Designing a minibinder against an XRE family regulator

The target was an XRE family transcriptional regulator from Pseudomonadota.

Target sequence: MSDDHIFRKRIECKLELDHVSKETGISAKLIRAIEKADKKPFSSVLSYKMTERKLDSYYAIKLNVSHKKNTIPSFLRSKIGSQ

Starting minibinder: SPGVSEKEIDDALDKLVDLLENNPDPEEDPEFKRIIRILKRGGMKPDLERFVKDNADNPEYAEIVERVKKVLEEQ

Folding the sequences together gives this model.
């Protein structure tokens, strides 16, 4: 199964790639690579996974903020959900 | 074929990331030795070294970098 969940989350949030790049500090090239599950542009697989995790957290926050509800699951840490 | 699959390595890296982000003392987790053994057999030491090098000046990952350095000392 393709790991395109990052791409689907960006589409769900209705965000453009350049906007995400500016807010996260992750280059558009690296975001696009993660959306394709392509590890080649990353110097390490650990960097890939840390970056993917940052994007997951970013989109989770964006979805929660757009609803203005306390829908963040209780197991998420407050620092991840804090803006 | 020598005993560690790409899937096992990938799963071990996912678990390592979880430990590094959520556990202030990853060496206390019962899974830590198992994860390190899998990564060592999978040849992932250079990958971890590159992560440290690339993120040495990244304040967002400063704590994680220090924890990865400790993992490298274990290997």

Every structure and outcome described here was predicted by a model, and none was measured in an experiment.

1. We begin with L13R/L48W. The binder's L13, in helix 1, lay against target V45 and K49, while its L48, in helix 3, touched target L46. This mutant was predicted to destabilize the complex severely, and no reliable binding mode emerged. Arginine may have been repelled by K49, or tryptophan may have been too bulky beside L46. We stayed with the starting sequence as the working design.

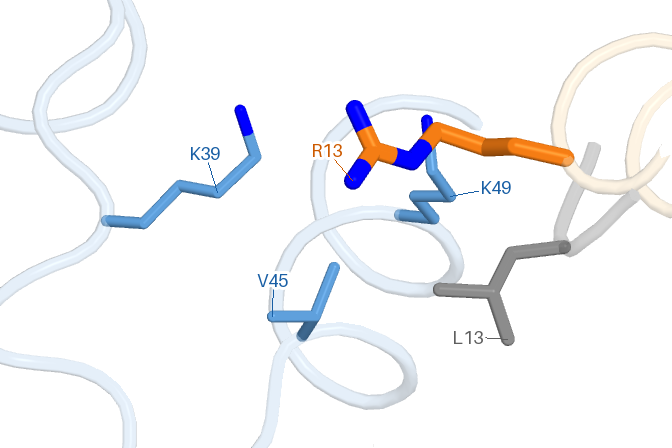
L13R near target K39, V45 and K49, with the mutant overlaid on the earlier pose, the old side chain gray, the new one orange and target residues blue. In every panel, a dashed line is a polar contact in that particular model; the text counts only contacts that most of the models share.

2. Next came D18Y/F51E. In helix 1, D18 formed a salt bridge with target R53, and in helix 3, F51 rested on target L46, S47 and M50. The pair was predicted to be very harmful, leaving the binder without a dependable pose. Putting a carboxylate against a greasy surface was probably costly, though giving up the salt bridge could also have mattered.

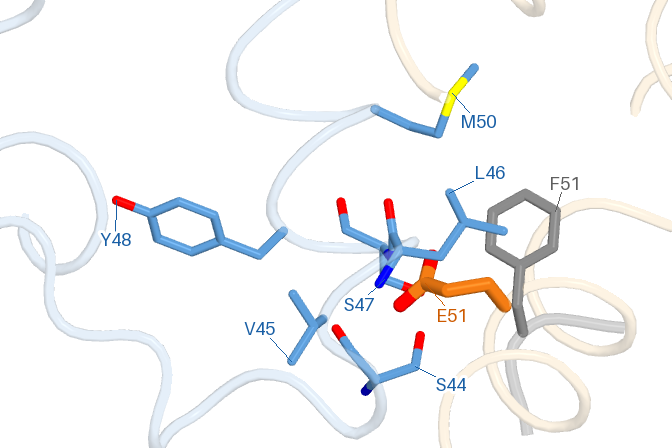
F51E, overlaid on the earlier pose, near target L46, S47 and M50.

3. L13M/D47E revisited the leucine beside target V45 and K49, and changed D47 in helix 3. That aspartate touched target S44 and V45 and hydrogen-bonded to the backbone of V45 and L46. Conservative as the swaps looked, the prediction was a strongly destabilized complex. M13 touched only K49, while E47 held on to V45 but lost S44 and the bond to L46. Aspartate is well suited to capping exposed backbone amides at the start of a helix, and glutamate may have been too long for the job.

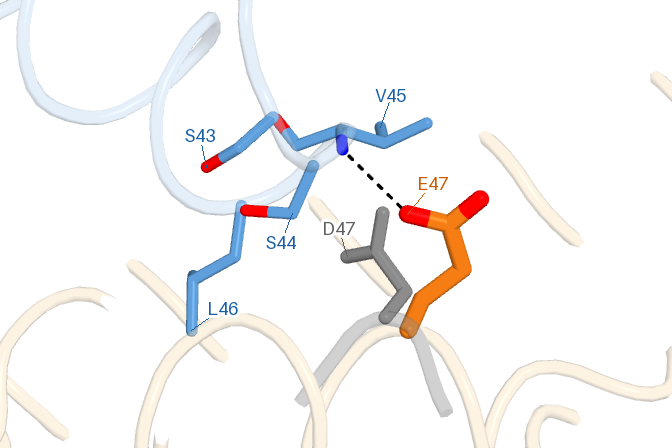
D47E beside target S43, S44, V45 and L46.

4. D47T/R50T changed that same aspartate along with the binder's R50, a turn further along helix 3, which hydrogen-bonded to the backbone of target S43. Here the predicted harm was large, and the model could not place the binder with confidence. Threonine lacks both aspartate's charge and arginine's reach, so either backbone interaction may have failed.

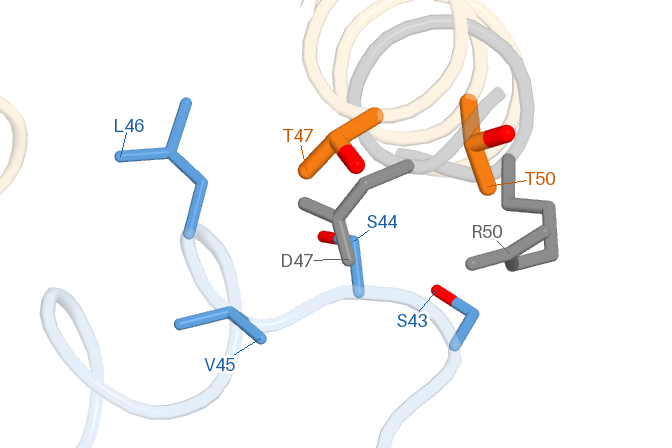
D47T and R50T facing target S43, S44, V45 and L46.

5. In V17L/R50P, the helix 1 valine had been in contact with target M50 and R53, and the arginine with the backbone of target S43. This mutant was predicted to be harmful. Yet L17 extended its contacts to L46 and K49, binder D10 gained a salt bridge to target K39, and binder D14 gained a backbone hydrogen bond with R53. P50 merely rested against S43. Proline may have strained helix 3 enough to outweigh those gains.

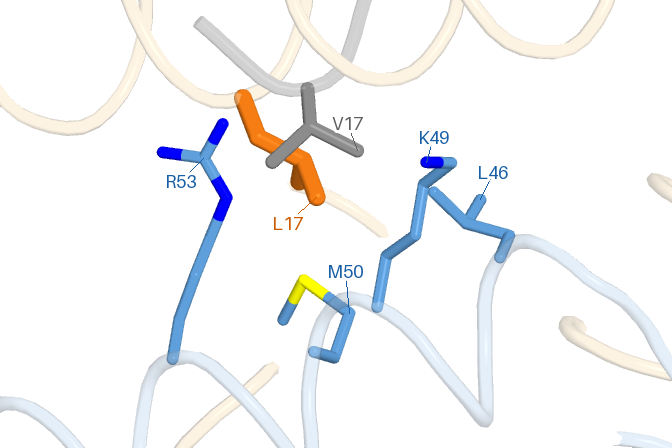
V17L among target L46, K49, M50 and R53.

6. L13S/V17Y altered neighboring turns of helix 1, where leucine covered target V45 and K49 and valine covered M50 and R53. Severe destabilization was predicted, with no trustworthy pose. Serine probably left too little nonpolar surface, and tyrosine may have crowded a space that had held a small side chain.

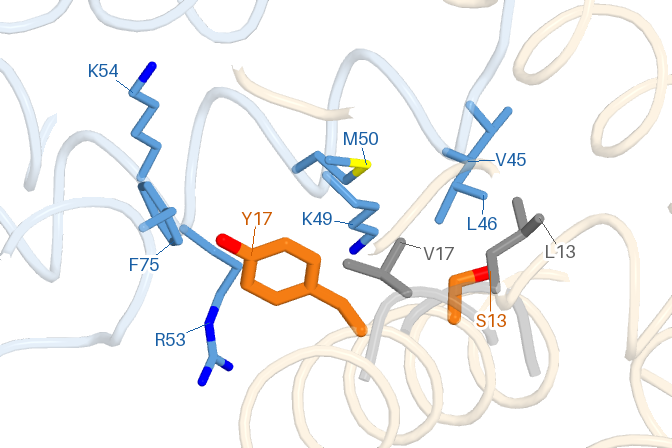
V17Y and L13S near target V45, L46, K49, M50 and R53.

7. Then we had E21P/D47E. E21, in helix 1, lay on target M50 and R53 and formed a salt bridge with the arginine, while D47 bound the backbone of target V45 and L46. The swaps were predicted to destabilize the complex. P21 only grazed R53, and E47 again bonded to V45 without L46, although binder V17 picked up target K49. Lost packing, a disturbed helix and poorer capping were all plausible causes.

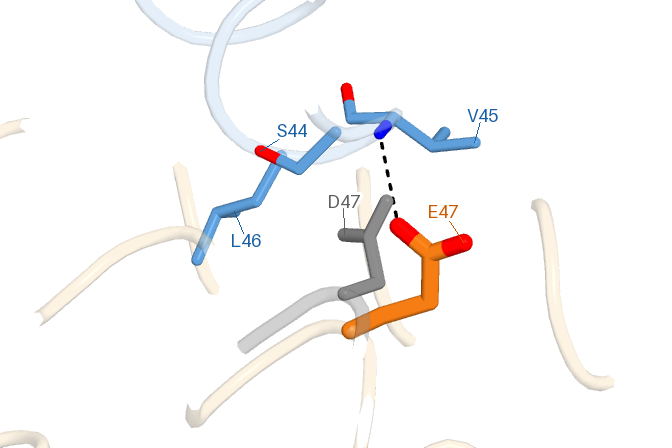
D47E next to target S44, V45 and L46.

8. D47I/E60A paired the capping aspartate with E60, a loop residue that leaned on target K54 and formed a salt bridge with it. The mutant was predicted to be highly harmful, and no convincing pose was found. Isoleucine's side chain cannot accept hydrogen bonds and alanine cannot pair with lysine, so the loss of polar anchors was the likely trouble.

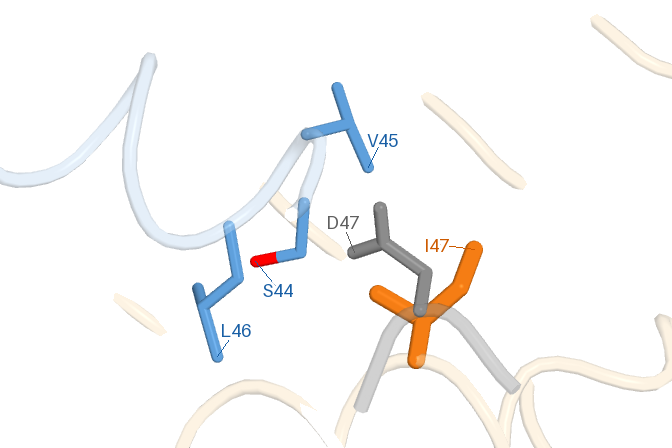
D47I alongside target S44, V45 and L46.

9. E21I/A62K returned to the glutamate over target M50 and R53, and changed a helix 4 alanine with no consistent target contact. This combination was predicted to be helpful, and it became the working design. I21 gave up the salt bridge but stayed against M50 and R53, and binder L20 now met target L46. K62 made no lasting contact. Isoleucine may suit methionine and the nonpolar stem of arginine, though an indirect contribution from K62 could not be excluded.

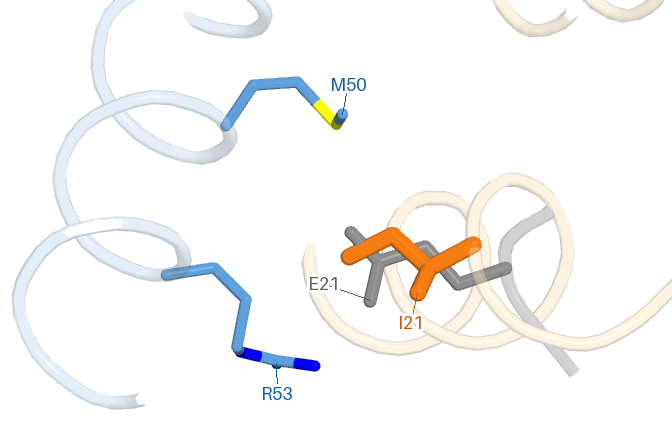
E21I against target M50 and R53.

10. On that background came L13M/R50Q, replacing the leucine on target V45 and K49 and the arginine bonded to the backbone of target S43. The mutant was predicted to stabilize the complex, so we carried both swaps forward. M13 now reached L46 as well as V45 and K49, Q50 settled against S43 and S44 without the hydrogen bond, and binder M44 gained contact with V45. Flexible methionine may have filled the site better, while glutamine removed a positive charge facing a basic target. In hindsight, the harm in mutant 3 more likely came from D47E, although the backgrounds differed.

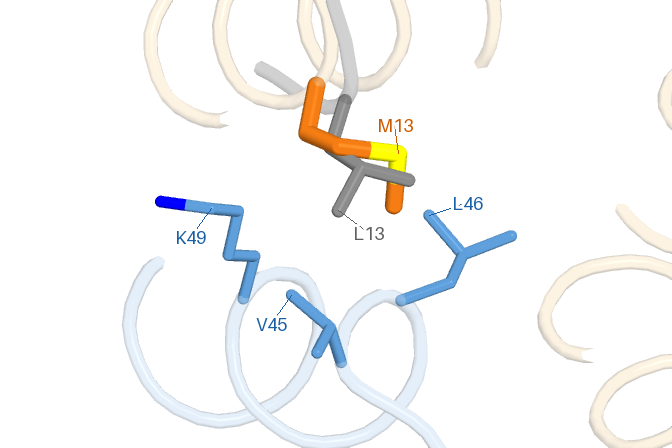
L13M beside target V45, L46 and K49.

11. For V17T/Q75M, the valine by then touched target K49, M50 and R53, and the binder's terminal glutamine had no regular partner. The prediction was a more stable complex, and this mutant took over as the working design. T17 kept the same neighbors, and M75 had no persistent target contact. Binder D14 gained a salt bridge and a backbone hydrogen bond with target R53, while also coming near the like-charged target E52. Threonine keeps valine's shape and adds a hydroxyl, which might suit these charged surroundings, but neither swap was tested alone.

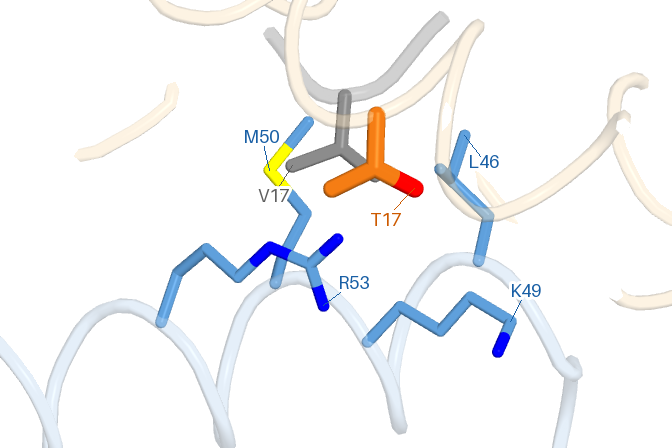
V17T surrounded by target L46, K49, M50 and R53.

12. M44Y/E60W put aromatic rings in place of the helix 3 methionine on target V45 and the loop glutamate paired with target K54. Together they were predicted to be harmful. Y44 still touched V45, and W60 lay against target T24 and K54. The added packing may not have repaid the lost salt bridge.

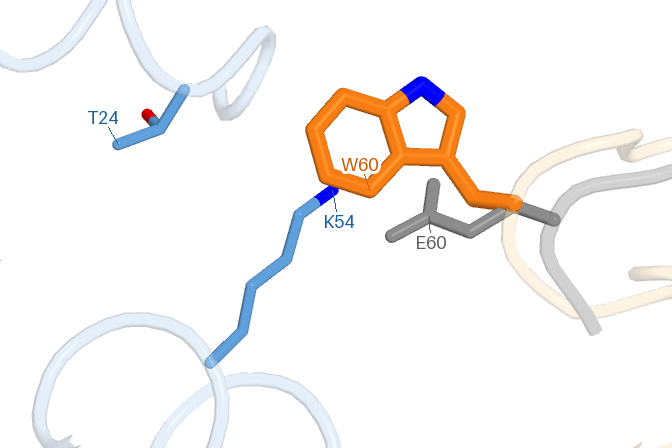
E60W near target T24 and K54.

13. D14I/F51L took on the helix 1 aspartate that bridged target K49 and R53, and the phenylalanine covering target L46, S47 and M50. The model predicted a major loss of stability and could not settle on a pose. Isoleucine could not maintain the salt bridges, and leucine, although hydrophobic, may have covered the patch less fully than a flat ring.

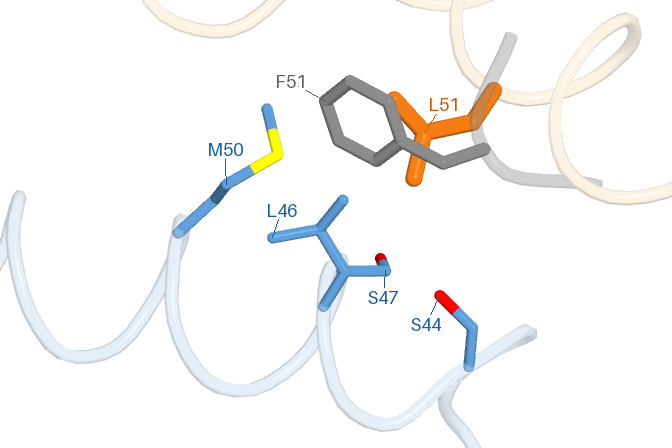
F51L facing target S44, L46, S47 and M50.

14. D47S/D54L changed two aspartates in helix 3, the one capping target V45 and L46 and another hydrogen-bonded to target S43. This mutant was predicted to destabilize the complex. S47 in the binder bonded only to the V45 backbone, and L54 hardly reached S43. Binder T17 gained target L46, but Q50 lost target S43 and F51 lost target M50. Weaker polar anchoring probably let helix 3 loosen.

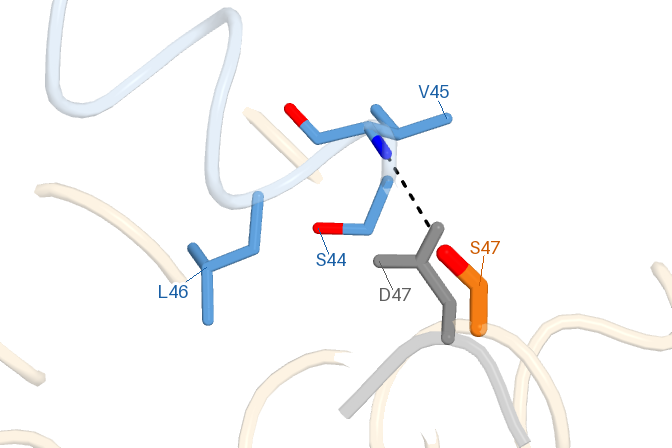
D47S beside target S44, V45 and L46.

15. L20F/L48R replaced the helix 1 leucine on target L46 and M50 and the helix 3 leucine on L46. The pair was predicted to be very harmful, with no credible docking arrangement. Phenylalanine may have overfilled its space, and arginine would have brought a charge into a nonpolar cluster.

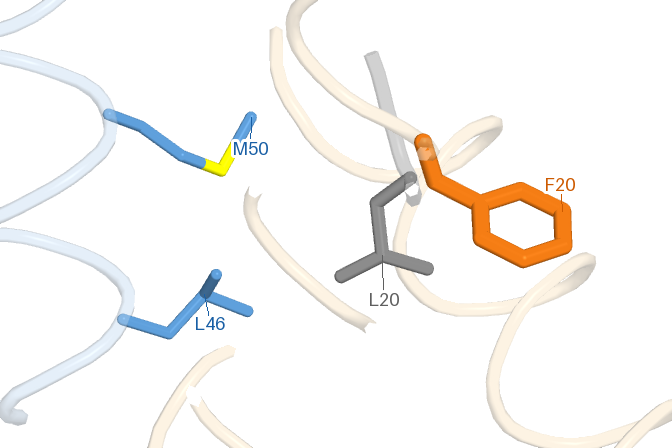
L20F near target L46 and M50.

16. D10Q/F51W changed the helix 1 aspartate paired with target K49 and the phenylalanine on target L46, S47 and M50. A large destabilization was predicted. The binder shifted its pose, neither new residue kept a consistent target contact, and binder Q50 left target S43. Tryptophan may have been too large for the original site, while neutral glutamine gave up the attraction to K49.

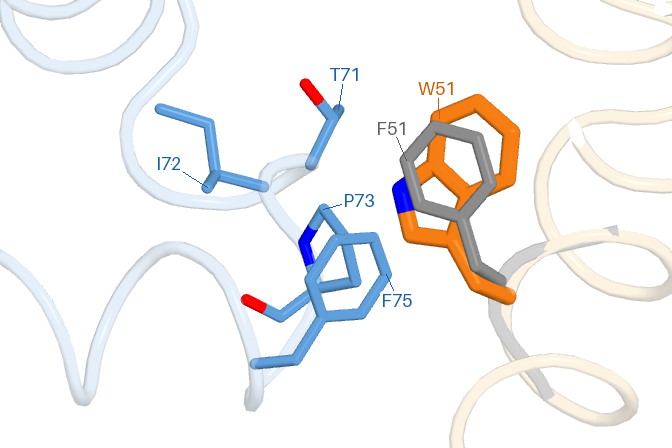
F51W with target T71, I72, P73 and F75, the old binder overlaid on the new pose.

The best design overall was therefore mutant 11, carrying L13M/V17T/E21I/R50Q/A62K/Q75M. It was predicted to form a far more stable complex than the starting sequence, with a confidently modelled interface.

Final minibinder: SPGVSEKEIDDAMDKLTDLLINNPDPEEDPEFKRIIRILKRGGMKPDLEQFVKDNADNPEYKEIVERVKKVLEEM

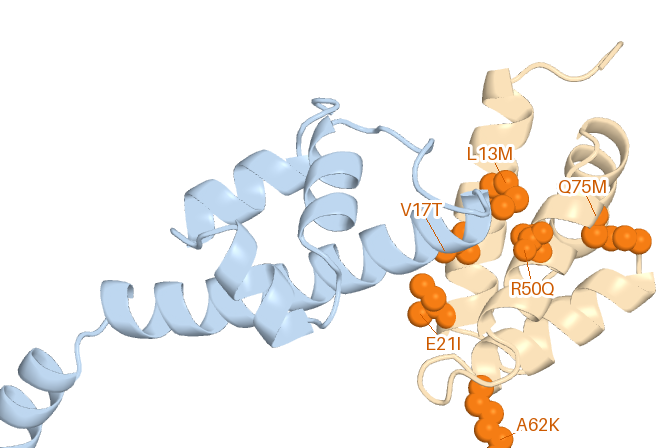
The final complex, with the target pale blue, the binder pale orange and the side chains that differ from the start as orange spheres.

So what did this target want? Swaps always came in pairs, so the lessons for single positions remain inferences. The predictions favored a closely fitted nonpolar surface over target V45, L46 and M50, supplied by binder M13, L20, I21, M44, L48 and F51, with Y61 and I64 also touching M50. Phenylalanine looked best at binder position 51, where the smaller, larger and charged replacements all appeared in much poorer mutants. Position 17 seemed to suit a small, branched side chain.

Around that core, the predictions favored acids facing the target's basic residues: binder D10 and D14 for K49, D14 and D18 for R53, and E60 for K54. They also favored aspartate at binder position 47 to cap the backbone of target V45 and L46, with Q50 and D54 beside target S43. Not every polar contact was needed, since the best design did without those of the binder's original E21 and R50. The things to avoid, by these predictions, were prolines in the contacting helices, new charges or oversized rings in the nonpolar core, and any replacement of D47, even by glutamate.